The target is an ArsR family transcriptional regulator from Verrucomicrobiota; the sequence shown may be one domain of it.

Target sequence: MPPRSKSFPRLADPSSLVAIYKCLCDLNRLRILHLLREGPLCVCHLQETLGIGPTRTSQQLAFLRKHGMVEVRVCGQWRVYALPEKPGAALSANLACLQDCVTSYPQFAADRAKLAKVRKSICGPEL

Starting binder sequence: GKEDEIIEAFAKAAEKMVADDDFDEFDDDDDEELDEFFEEIVKSGDEDLLKSARAQLADFLQQRPSNYPPIVLDILNDMFDDFENFFRRKKNQ

In silico complex, binder last:
């Protein structure tokens, strides 16, 4: 192994890893990330599926968005949230871990079932 | 006035985002009160109050001398739109 490098590699800043775990330390943020794993969702579908009110929904989305855990775009007249197109290795690993863990907790299956009903009852973009 | 409550809530959200503070779940009662306040405004059909609140938020955001990162400003504007659209959808049900 070569001796100490004269320059630091451009590897991920550890503060970005801390941000990932901060985002994961809230049940409603876990629910949002779980729902988004199968593709983008408009904010209206997230609001109705979560059932926690628009203030709490917006606050959790804001925290995720500010830390780069979700991305937003406009699709026609709808605002659409999605997981990042190019997630880093740390985010990818933690989302995979979440996917394995959620099978033990009925809330997440209930959320997915609720989303299916919400998509049928509330207009949204064709995604 | 009623607009002050909305601006105060948005200012608090902005401060939490800048300070990198988590939104505390122990403040859920305040969140429910803001939801009820927005719902009342939209259900009442008081479009002038809603326009006034939006104008005051825009003024608040413009008065800040670039202290807020652009992402925070975008999020705040999007939150207002999302609140309005949510309660308009509920009004039509």
């Amino acid at each position: 192994m070569p001796p100490r490098s004269k320059s630091f590699p451009r590897l991920a800043d550890p503060s970005s890893l801390v941000a990932i775990y901060k985002c994961l330390c809230d049940l409603n943020r876990l629910r949002i990330l779980h729902l988004l794993r199968e593709g983008p969702l408009c904010v209206c579908h997230l609001q109705e599926t979560l059932g926690i009110g628009p203030t709490r929904t917006s606050q959790q989305l804001a925290f995720l968005r500010k830390h780069g855990m979700v991305e937003v775009r406009v699709c026609g007249q709808w605002r659409v949230y999605a997981l990042p197109e190019k997630p880093g290795a740390a985010l990818s690993a933690n989302l995979a871990c979440l996917q394995d863990c959620v099978t033990s907790y009925p809330q997440f299956a209930a959320d997915r079932a609720k989303l299916a009903k919400v998509r049928k009852s509330i207009c949204g973009p064709e995604l | 006035g009623k607009e002050d409550e909305i601006i105060e809530a948005f200012a608090k959200a902005a401060e939490k985002m800048v300070a990198d503070d988590d939104f505390d779940e122990f403040d859920d009662d305040d969140d429910e009160e803001l939801d009820e306040f927005f719902e009342e405004i939209v259900k009442s059909g008081d479009e002038d109050l809603l326009k006034s609140a939006r104008a005051q938020l825009a003024d608040f955001l413009q008065q800040r001398p670039s202290n807020y990162p652009p992402i925070v400003l975008d999020i705040l504007n999007d939150m207002f739109d999302d609140f309005e659209n949510f309660f308009r959808r509920k009004k039509n049900q």

Every structure and every outcome below is a computed prediction of binding; none comes from a laboratory measurement.

## Trial 1: D22Y + F23Q + D31L + D82M

The parent sequence, meaning the best design so far, is here the starting binder. Its Asp22 and Phe23 lie in the loop after helix 1, Asp31 in helix 2 and Asp82 in helix 4. Asp22 forms a salt bridge with target Arg29, and Phe23 rests on target Gln59. Asp31 lies against target Thr55 and Arg56 and hydrogen-bonds to Gln59, while Asp82 touches target Val43 and pairs with Arg79.

The D22Y + F23Q + D31L + D82M variant is predicted to engage the target far less strongly than the parent sequence, which is kept. The binder shifts in the model. Tyr22 and Gln23 hold no steady contact, Leu31 still lies on Thr55, Arg56 and Gln59, and Met82 moves onto target Val43, Gln47, Pro54, Thr57 and Ser58. A likely factor is lost charge pairing, since neither tyrosine nor methionine can form a salt bridge with arginine.

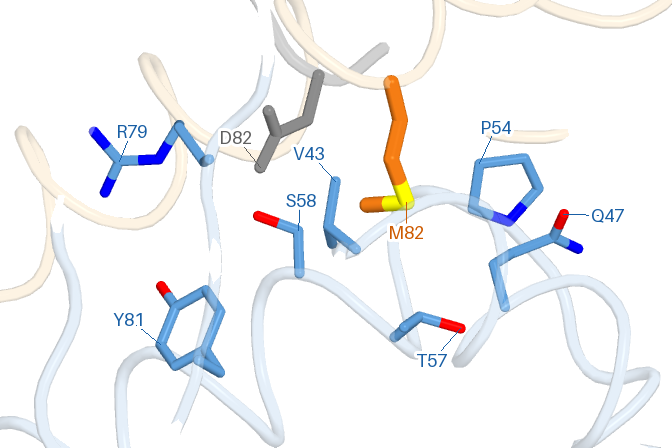
Close-up of D82M, with the old side chain in gray, the new one in orange and target residues, including Val43, Pro54, Ser58 and Arg79, in blue. These views use one predicted model apiece and draw its polar contacts as dashes; the text follows the consensus of the predictions, so the two can differ.

## Trial 2: F26L + D31E + R89Y

In the parent sequence, loop residue Phe26 has no steady target contact. Asp31, in helix 2, lies on target Thr55 and Arg56 and hydrogen-bonds to Gln59. Arg89, near the end of helix 4, touches target Cys44, hydrogen-bonds to Gln47 and pairs with Glu48.

The modeled complex suggests that F26L + D31E + R89Y tightens binding relative to the parent sequence, and the triple variant becomes the new parent. Leu26 now covers target Thr55, Arg56 and Gln59, Glu31 forms a salt bridge with Arg56, and Tyr89 settles among Cys44, His45, Glu48, Ser121 and Cys123, with hydrogen bonds to Glu48 and Ser121. The broad, partly polar ring of tyrosine plausibly suits this mixed pocket, but the trial does not separate the three mutations.

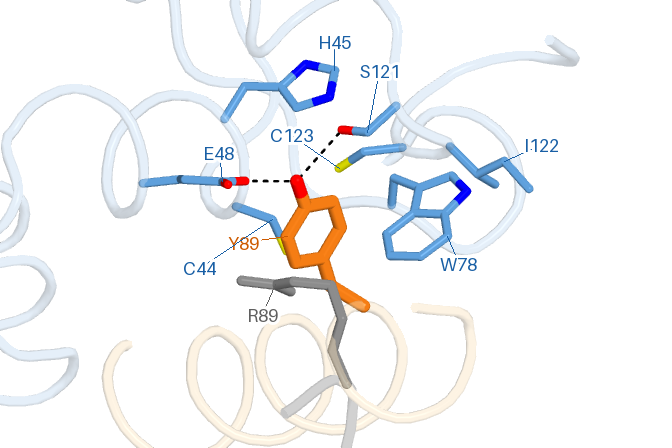
Close-up of R89Y beside target residues Cys44, His45, Glu48, Trp78, Ser121, Ile122 and Cys123.

## Trial 3: D24R + D81W + F86V

Asp24, in the loop, touches target Phe63, and its backbone hydrogen-bonds to Gln59. Asp81, in helix 4, packs against target Arg79 and forms a salt bridge with it. Phe86, also in helix 4, fills a surface made by target Val43, Cys44, Gln47, Pro54 and Thr57.

I would call D24R + D81W + F86V a loser for predicted binding to the target, and the parent sequence stands. Arg24 makes no steady contact, Trp81 lies on Arg79 without the salt bridge, and Val86 reaches only Val43, Gln47 and Pro54. Valine is smaller than phenylalanine, which probably explains the reduced coverage at position 86.

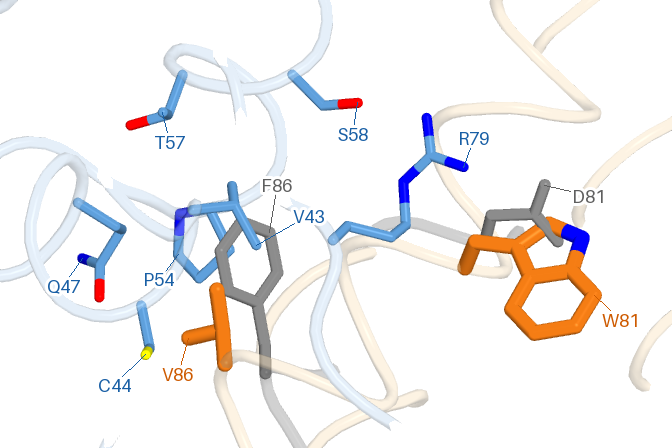
Close-up of F86V and D81W, with target residues including Val43, Cys44, Pro54, Thr57 and Arg79.

## Trial 4: E31S + D78T + F86Y

Glu31, in helix 2, covers target Thr55 and Arg56 and pairs with Arg56. Asp78, in helix 4, forms salt bridges with target Arg65 and Arg79. Phe86 occupies the Val43, Cys44, Gln47, Pro54 and Thr57 surface.

Swap in E31S + D78T + F86Y and the binder is predicted to end up weaker, so the parent sequence is unchanged. Ser31 only grazes Thr55 and Arg56, Thr78 retains a hydrogen bond to Arg65, and Tyr86 keeps Gln47 and Pro54, adding a hydrogen bond to Gln47. The likeliest cost is electrostatic, because serine and threonine carry no charge to offer the target's arginines.

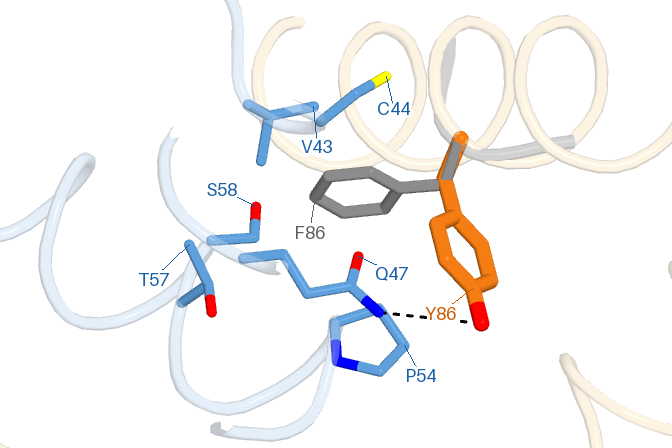
Close-up of F86Y near target residues Val43, Cys44, Gln47, Pro54, Thr57 and Ser58.

## Trial 5: D22N + E31R + L34Y

Asp22, in the loop, forms a salt bridge with target Lys22. Glu31 pairs with target Arg56 and lies on Thr55, and Leu34, one turn further along helix 2, packs against Thr55.

The D22N + E31R + L34Y variant is predicted to engage the target less strongly than the parent sequence, which carries forward. Asn22 has only a marginal contact with target Phe63, Tyr34 barely meets Thr55, and Arg31 stays beside Arg56. That last pairing sets two positive charges close together, a plausible source of repulsion where the parent has attraction.

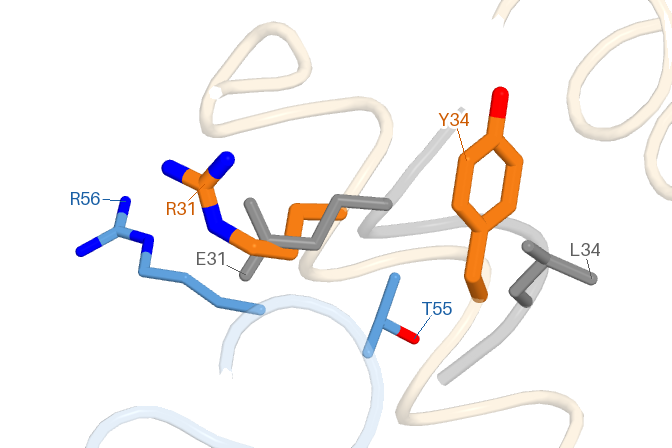
Close-up of E31R and L34Y beside target residues Thr55 and Arg56.

## Trial 6: L26W + E31D + D35T

Leu26, in the loop, lies on target Thr55, Arg56 and Gln59, and its backbone hydrogen-bonds to Arg56. Glu31 pairs with Arg56. Asp35, in helix 2, packs on target Pro54 and hydrogen-bonds to both the side chain and the backbone of Thr55.

The modeled complex suggests that L26W + E31D + D35T loosens binding relative to the parent sequence, which stays in place. Trp26 keeps only Gln59, Asp31 has no steady contact, and Thr35 barely reaches Thr55. Aspartate has the same charge as glutamate but a shorter side chain, which may be why Arg56 is no longer engaged.

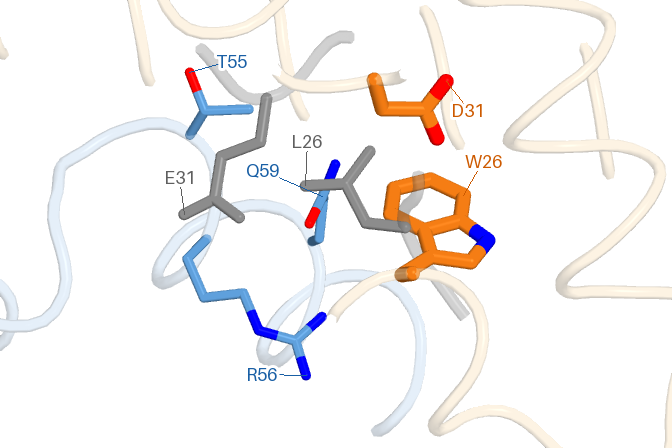
Close-up of L26W and E31D with target residues Thr55, Arg56 and Gln59.

## Trial 7: E31M + D35Q + D82E

Glu31 and Asp35 hold the helix 2 contacts described above, with target Arg56 and with Pro54 and Thr55. Asp82, in helix 4, touches target Val43, Ser58 and Arg79, hydrogen-bonds to Ser58 and Tyr81, and forms a salt bridge with Arg79.

I would call E31M + D35Q + D82E a clear loser for predicted binding, far behind the parent sequence, which is retained. The model cannot place this variant reliably on the target, so no new contacts can be read at the three positions. The contacts therefore offer no explanation, and D82E, which preserves the charge, cannot be judged separately.

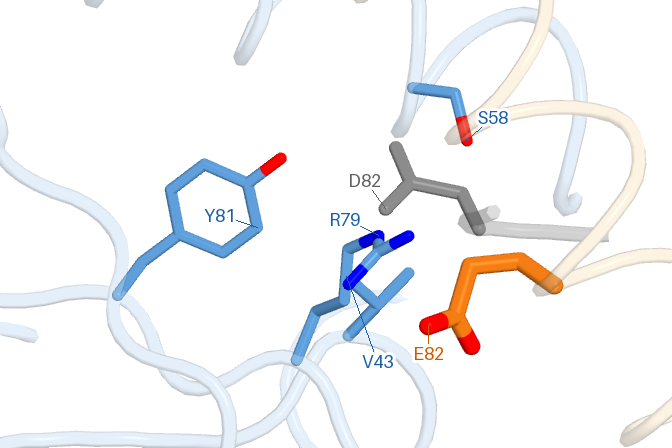
Close-up of D82E near target residues Val43, Ser58, Arg79 and Tyr81.

## Trial 8: D24T + F38W + F83A

Asp24 touches target Phe63, with its backbone bonded to Gln59. Phe38, in helix 2, packs on target Pro54, and Phe83, in helix 4, packs on Pro54 and Thr55.

Swap in D24T + F38W + F83A and the binder is predicted to end up far weaker; the parent sequence remains. Thr24 reproduces both contacts of Asp24. Trp38 exchanges Pro54 for a hydrogen bond to Thr55, and Ala83 touches nothing steadily. Alanine is probably too small to replace the phenylalanine ring, although F38W also disturbs the Pro54 contact.

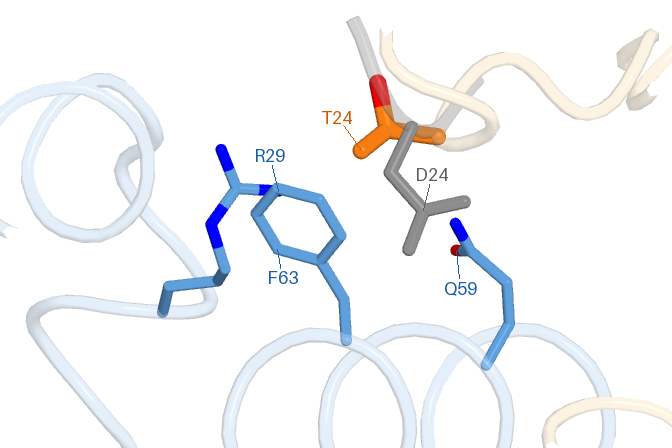
Close-up of D24T beside target residues Arg29, Gln59 and Phe63.

## Trial 9: M17L + D24M + N85M + F86Y

Met17, in helix 1, packs on target Gln59, and Asp24 has its Phe63 and Gln59 contacts. Asn85, in helix 4, lies on target Val43, Trp78 and Arg79 and hydrogen-bonds to the backbone of Arg79. Phe86 covers Val43, Cys44, Gln47, Pro54 and Thr57.

The M17L + D24M + N85M + F86Y variant is predicted to engage the target far less strongly than the parent sequence, which is kept. Leu17 barely reaches Gln59, and Met24 preserves the contacts of Asp24. Met85 gains Cys44 but loses the hydrogen bond, while Tyr86 only skims Cys44 and Gln47. Methionine's nonpolar side chain plausibly cannot satisfy the exposed Arg79 backbone as asparagine does.

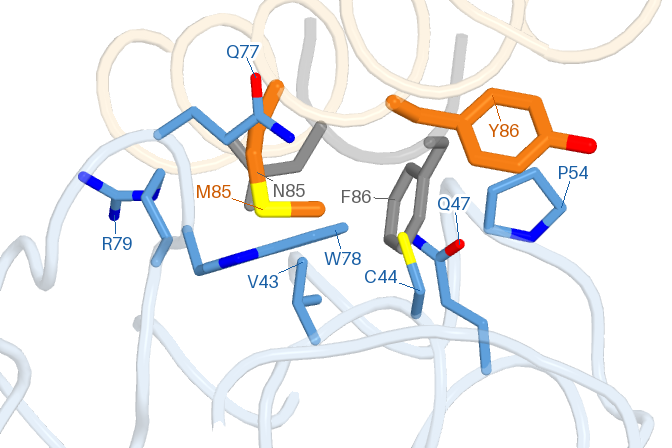
Close-up of N85M and F86Y, with target residues including Val43, Cys44, Gln47, Trp78 and Arg79.

## Trial 10: M79I + F83Y + N85S + K90Y

All four positions lie in helix 4. Met79 barely meets target Thr55 and Ser58, Phe83 packs on Pro54 and Thr55, Asn85 contacts Val43, Trp78 and Arg79 and bonds to the Arg79 backbone, and Lys90 has no steady contact.

The modeled complex suggests that M79I + F83Y + N85S + K90Y tightens binding relative to the parent sequence, and this variant becomes the new parent. Ile79 covers Thr55, Ser58 and Gln59, Tyr83 hydrogen-bonds to Thr55, Ser85 keeps the bond to the Arg79 backbone, and Tyr90 packs on and hydrogen-bonds to Gln47. Tyrosine can offer both a ring and a hydroxyl group, a plausible advantage at position 90, though the four mutations are not separated.

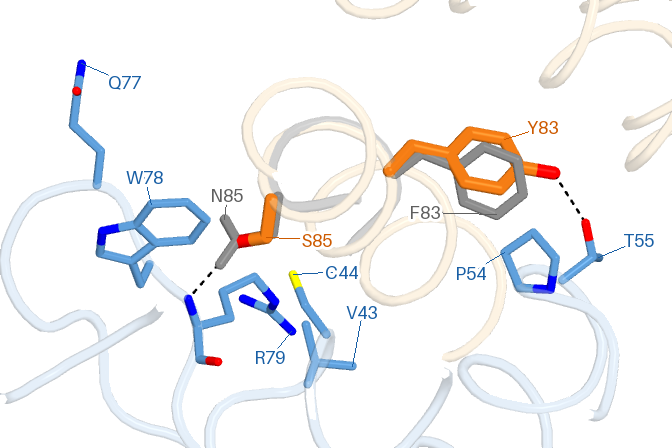
Close-up of N85S and F83Y, with target residues including Val43, Pro54, Thr55, Trp78 and Arg79.

## Trial 11: A14G + I71Y + F86S

Ala14, in helix 1, has no steady target contact. Ile71, at the start of helix 4, packs on target Phe63 and Lys66, and Phe86 lies on Val43, Cys44, Gln47 and Pro54.

I would call A14G + I71Y + F86S a loser for predicted binding, and the parent sequence continues. Gly14 still touches nothing, Tyr71 keeps Lys66 but not Phe63, and Ser86 is left with a single hydrogen bond to Gln47. Serine is small and polar, so the loss of nonpolar coverage at position 86 is a likely contributor.

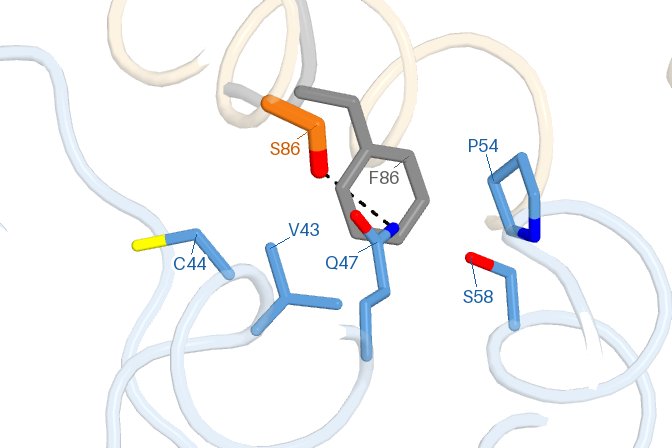
Close-up of F86S near target residues Val43, Cys44, Gln47, Pro54 and Ser58.

## Trial 12: D46S + I71Y + R88F

Asp46, in a loop, has no steady target contact. Ile71 packs on target Phe63 and Lys66. Arg88, in helix 4, lies on target Gln77 and Trp78 and hydrogen-bonds to both the side chain and the backbone of Gln77.

Swap in D46S + I71Y + R88F and the binder is predicted to bind about as well as the parent sequence, which is not replaced. Ser46 remains free of the target, Tyr71 keeps only Lys66, and Phe88 still covers Gln77 and Trp78 without the hydrogen bonds. The retained packing of the aromatic ring may offset those lost bonds.

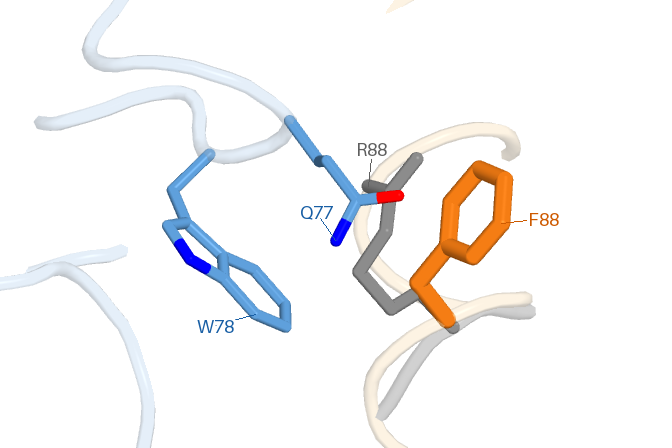
Close-up of R88F beside target residues Gln77 and Trp78.

## Trial 13: D24I + I79V + D81A + R88L

Asp24 now pairs with target Arg29 and touches Phe63, while its backbone bonds to Arg29, Gln59 and Gln60. Ile79 packs on Thr55, Ser58 and Gln59, Asp81 pairs with Arg79, and Arg88 holds Gln77 and Trp78.

The D24I + I79V + D81A + R88L variant is predicted to engage the target less strongly than the parent sequence, which is kept. Ile24 barely touches Gln59 and Phe63, Val79 loses Thr55, Ala81 still lies against Arg79, and Leu88 retains packing alone. Two aspartates that face arginines are replaced by uncharged residues, which probably weakens the electrostatic match.

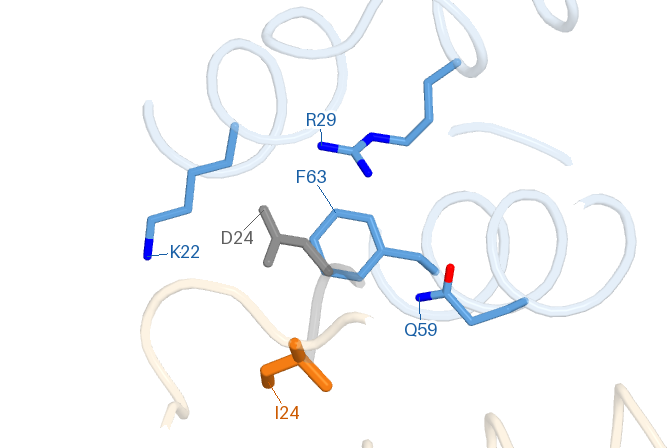
Close-up of D24I with target residues Lys22, Arg29, Gln59 and Phe63.

## Trial 14: F23M + L34M + P65E

Phe23, in the loop, bonds to target Gln59 through its backbone. Leu34, in helix 2, packs on Thr55, and Pro65, in a loop, has no steady target contact.

The modeled complex suggests that F23M + L34M + P65E leaves binding about the same as in the parent sequence, which remains. Met23 loses the Gln59 bond, Met34 still packs on Thr55, and Glu65 touches nothing. Leucine and methionine are both flexible and nonpolar, which fits the unchanged contact at position 34.

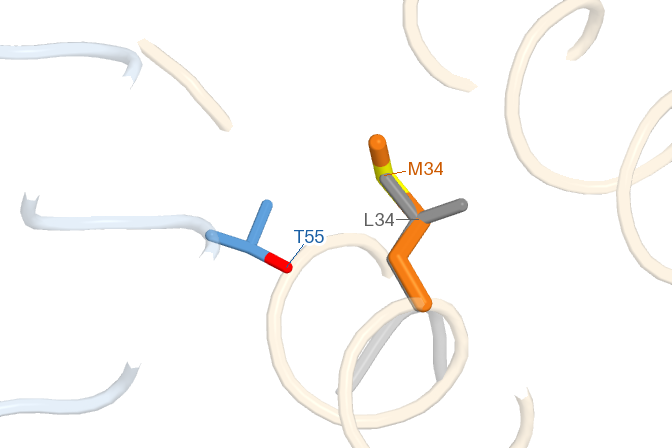
Close-up of L34M against target residue Thr55.

## Trial 15: I71Q + D74K + Y83Q

These positions share helix 4. Ile71 packs on target Phe63 and Lys66, Asp74 forms a salt bridge with Lys66, and Tyr83 hydrogen-bonds to Thr55.

I would call I71Q + D74K + Y83Q a heavy loser for predicted binding, and the parent sequence holds. Gln71 has no steady contact, Lys74 lies against target Arg65, and Gln83 bonds instead to Ser58 and the backbone of Pro54. Reversing the charge at position 74 puts lysine near arginine, where repulsion is the likely penalty.

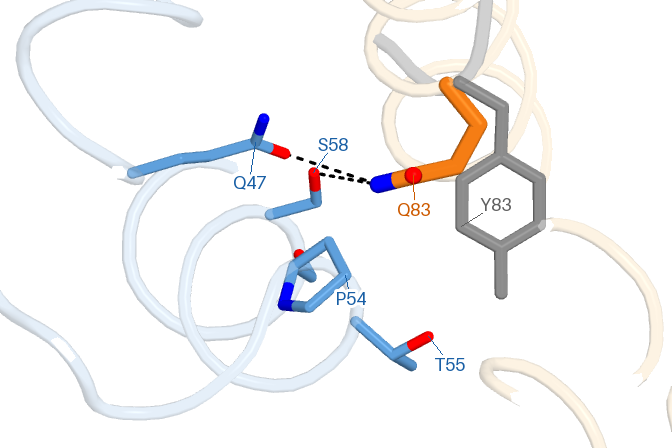
Close-up of Y83Q near target residues Gln47, Pro54, Thr55 and Ser58.

## Trial 16: D35E + F38M + Y89I + Y90L

In helix 2, Asp35 packs on target Pro54 and hydrogen-bonds to Thr55, and Phe38 packs on Pro54. In helix 4, Tyr89 lies among Cys44, His45, Glu48, Trp78, Ser121 and Cys123 and hydrogen-bonds to Glu48, while Tyr90 packs on and bonds to Gln47.

Swap in D35E + F38M + Y89I + Y90L and the binder is predicted to end up far weaker, so the parent sequence is unchanged. Glu35 keeps Pro54 but not the Thr55 bonds, Met38 and Leu90 have no steady contact, and Ile89 touches only Gln77 and Trp78. Isoleucine and leucine lack both the ring and the hydroxyl of tyrosine, a reasonable explanation for the losses at the helix end.

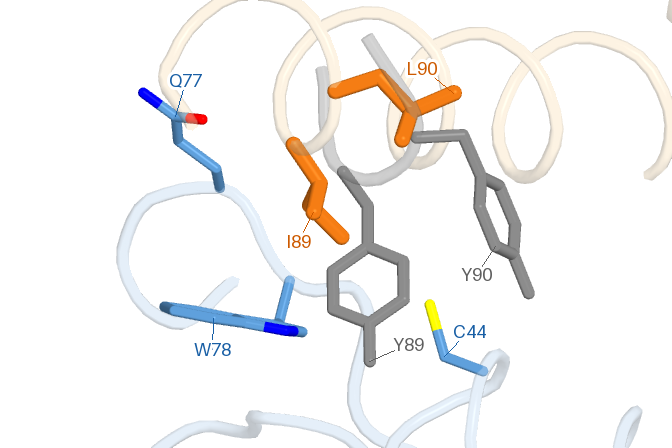
Close-up of Y89I and Y90L, with the old binder laid onto the new pose, near target residues Cys44, Gln77 and Trp78.

## Trial 17: L34N + S85T + F86Y + Y90Q

Leu34 packs on target Thr55, Ser85 hydrogen-bonds to the backbone of Arg79, Phe86 covers Val43, Cys44, Gln47 and Pro54, and Tyr90 holds Gln47.

The L34N + S85T + F86Y + Y90Q variant is predicted to engage the target far less strongly than the parent sequence, which stays. Asn34 barely touches Thr55, Thr85 packs on Val43 and Trp78 but loses the backbone bond, Tyr86 gives up Val43, and Gln90 has no steady contact. Asparagine is more polar than leucine, a likely reason for its poorer packing at position 34.

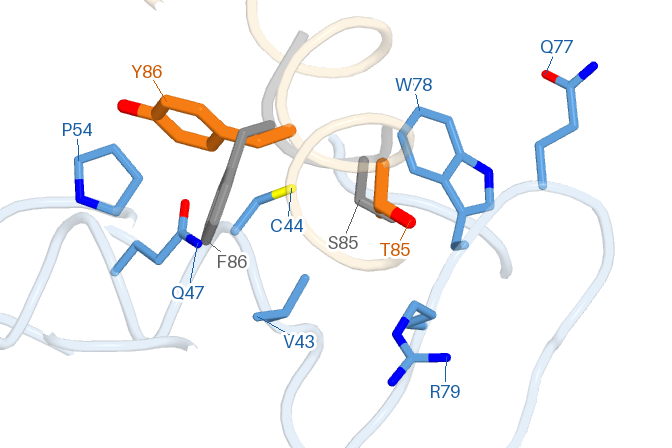
Close-up of F86Y and S85T, with target residues including Val43, Cys44, Gln47, Pro54 and Arg79.

## Trial 18: I71Y + I79F + R88F

Ile71 packs on target Phe63 and Lys66, Ile79 on Thr55, Ser58 and Gln59, and Arg88 on Gln77 and Trp78, with hydrogen bonds to Gln77.

The modeled complex suggests that I71Y + I79F + R88F loosens binding relative to the parent sequence, which is not replaced. Tyr71 keeps only Lys66, Phe88 keeps its packing without the bonds, and Phe79 trades Thr55 for target Ala62. I71Y and R88F also occur together in trial 12, with little predicted change, so the bulkier ring at position 79 is the likelier problem.

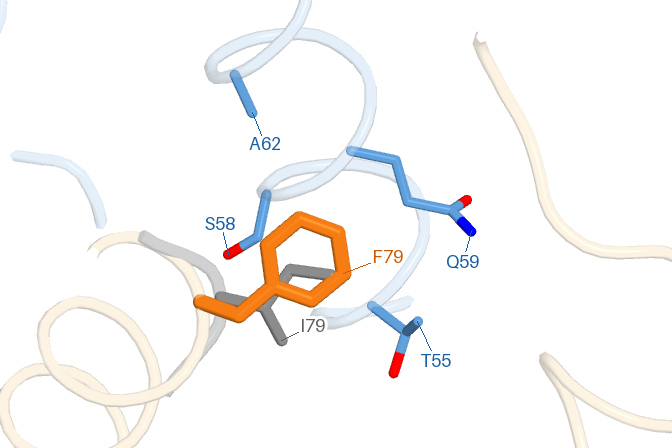
Close-up of I79F beside target residues Thr55, Ser58, Gln59 and Ala62.

## What this target wants from a binder

The overall best is the variant from trial 10, which combines F26L + D31E + R89Y with M79I + F83Y + N85S + K90Y and is predicted to bind far more strongly than the starting design.

Final binder sequence: GKEDEIIEAFAKAAEKMVADDDFDELDDDDEEELDEFFEEIVKSGDEDLLKSARAQLADFLQQRPSNYPPIVLDILNDIFDDYESFFRYYKNQ

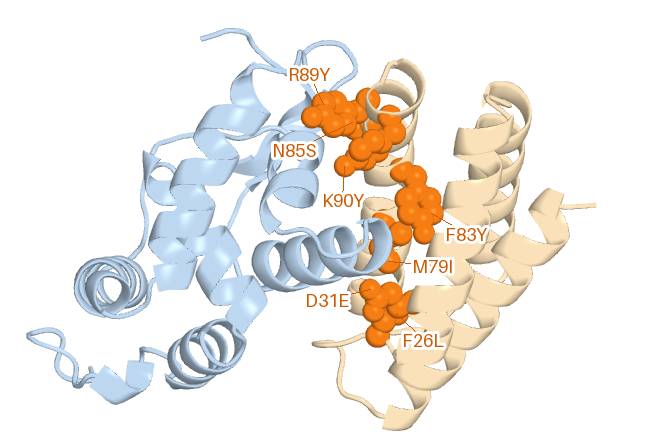
The whole final complex, with the target in pale blue, the binder in pale orange and the side chains that differ from the start as orange spheres.

The predictions favor a binder that lays helix 4 along the target, supported by helix 2 and the loop before it. Most lessons rest on combined mutations, so they are tendencies rather than isolated effects.

In helix 4, position 86 favors phenylalanine over target Val43, Cys44, Gln47 and Pro54; valine, serine and tyrosine all appear in weaker variants. Positions 83, 89 and 90 favor tyrosine, which combines packing or ring area with hydrogen bonding. Position 79 favors isoleucine over valine or phenylalanine. Position 85 needs a small polar residue that reaches the Arg79 backbone, as serine and asparagine do and threonine and methionine do not. Position 88 is more tolerant, since phenylalanine can replace arginine with little predicted change in one combination.

The target's basic residues call for acidic partners: Asp74 for Lys66, Asp78 for Arg65 and Arg79, Asp81 and Asp82 for Arg79, Glu31 for Arg56, and Asp24 for Arg29. In helix 2, Asp35 suits Thr55, Phe38 suits Pro54, and position 34 accepts leucine or methionine.

The predictions advise against placing positive charge beside Arg56 or Arg65, neutralizing the acidic residues that face arginine or lysine, and shrinking the nonpolar side chains that cover Pro54 and Val43.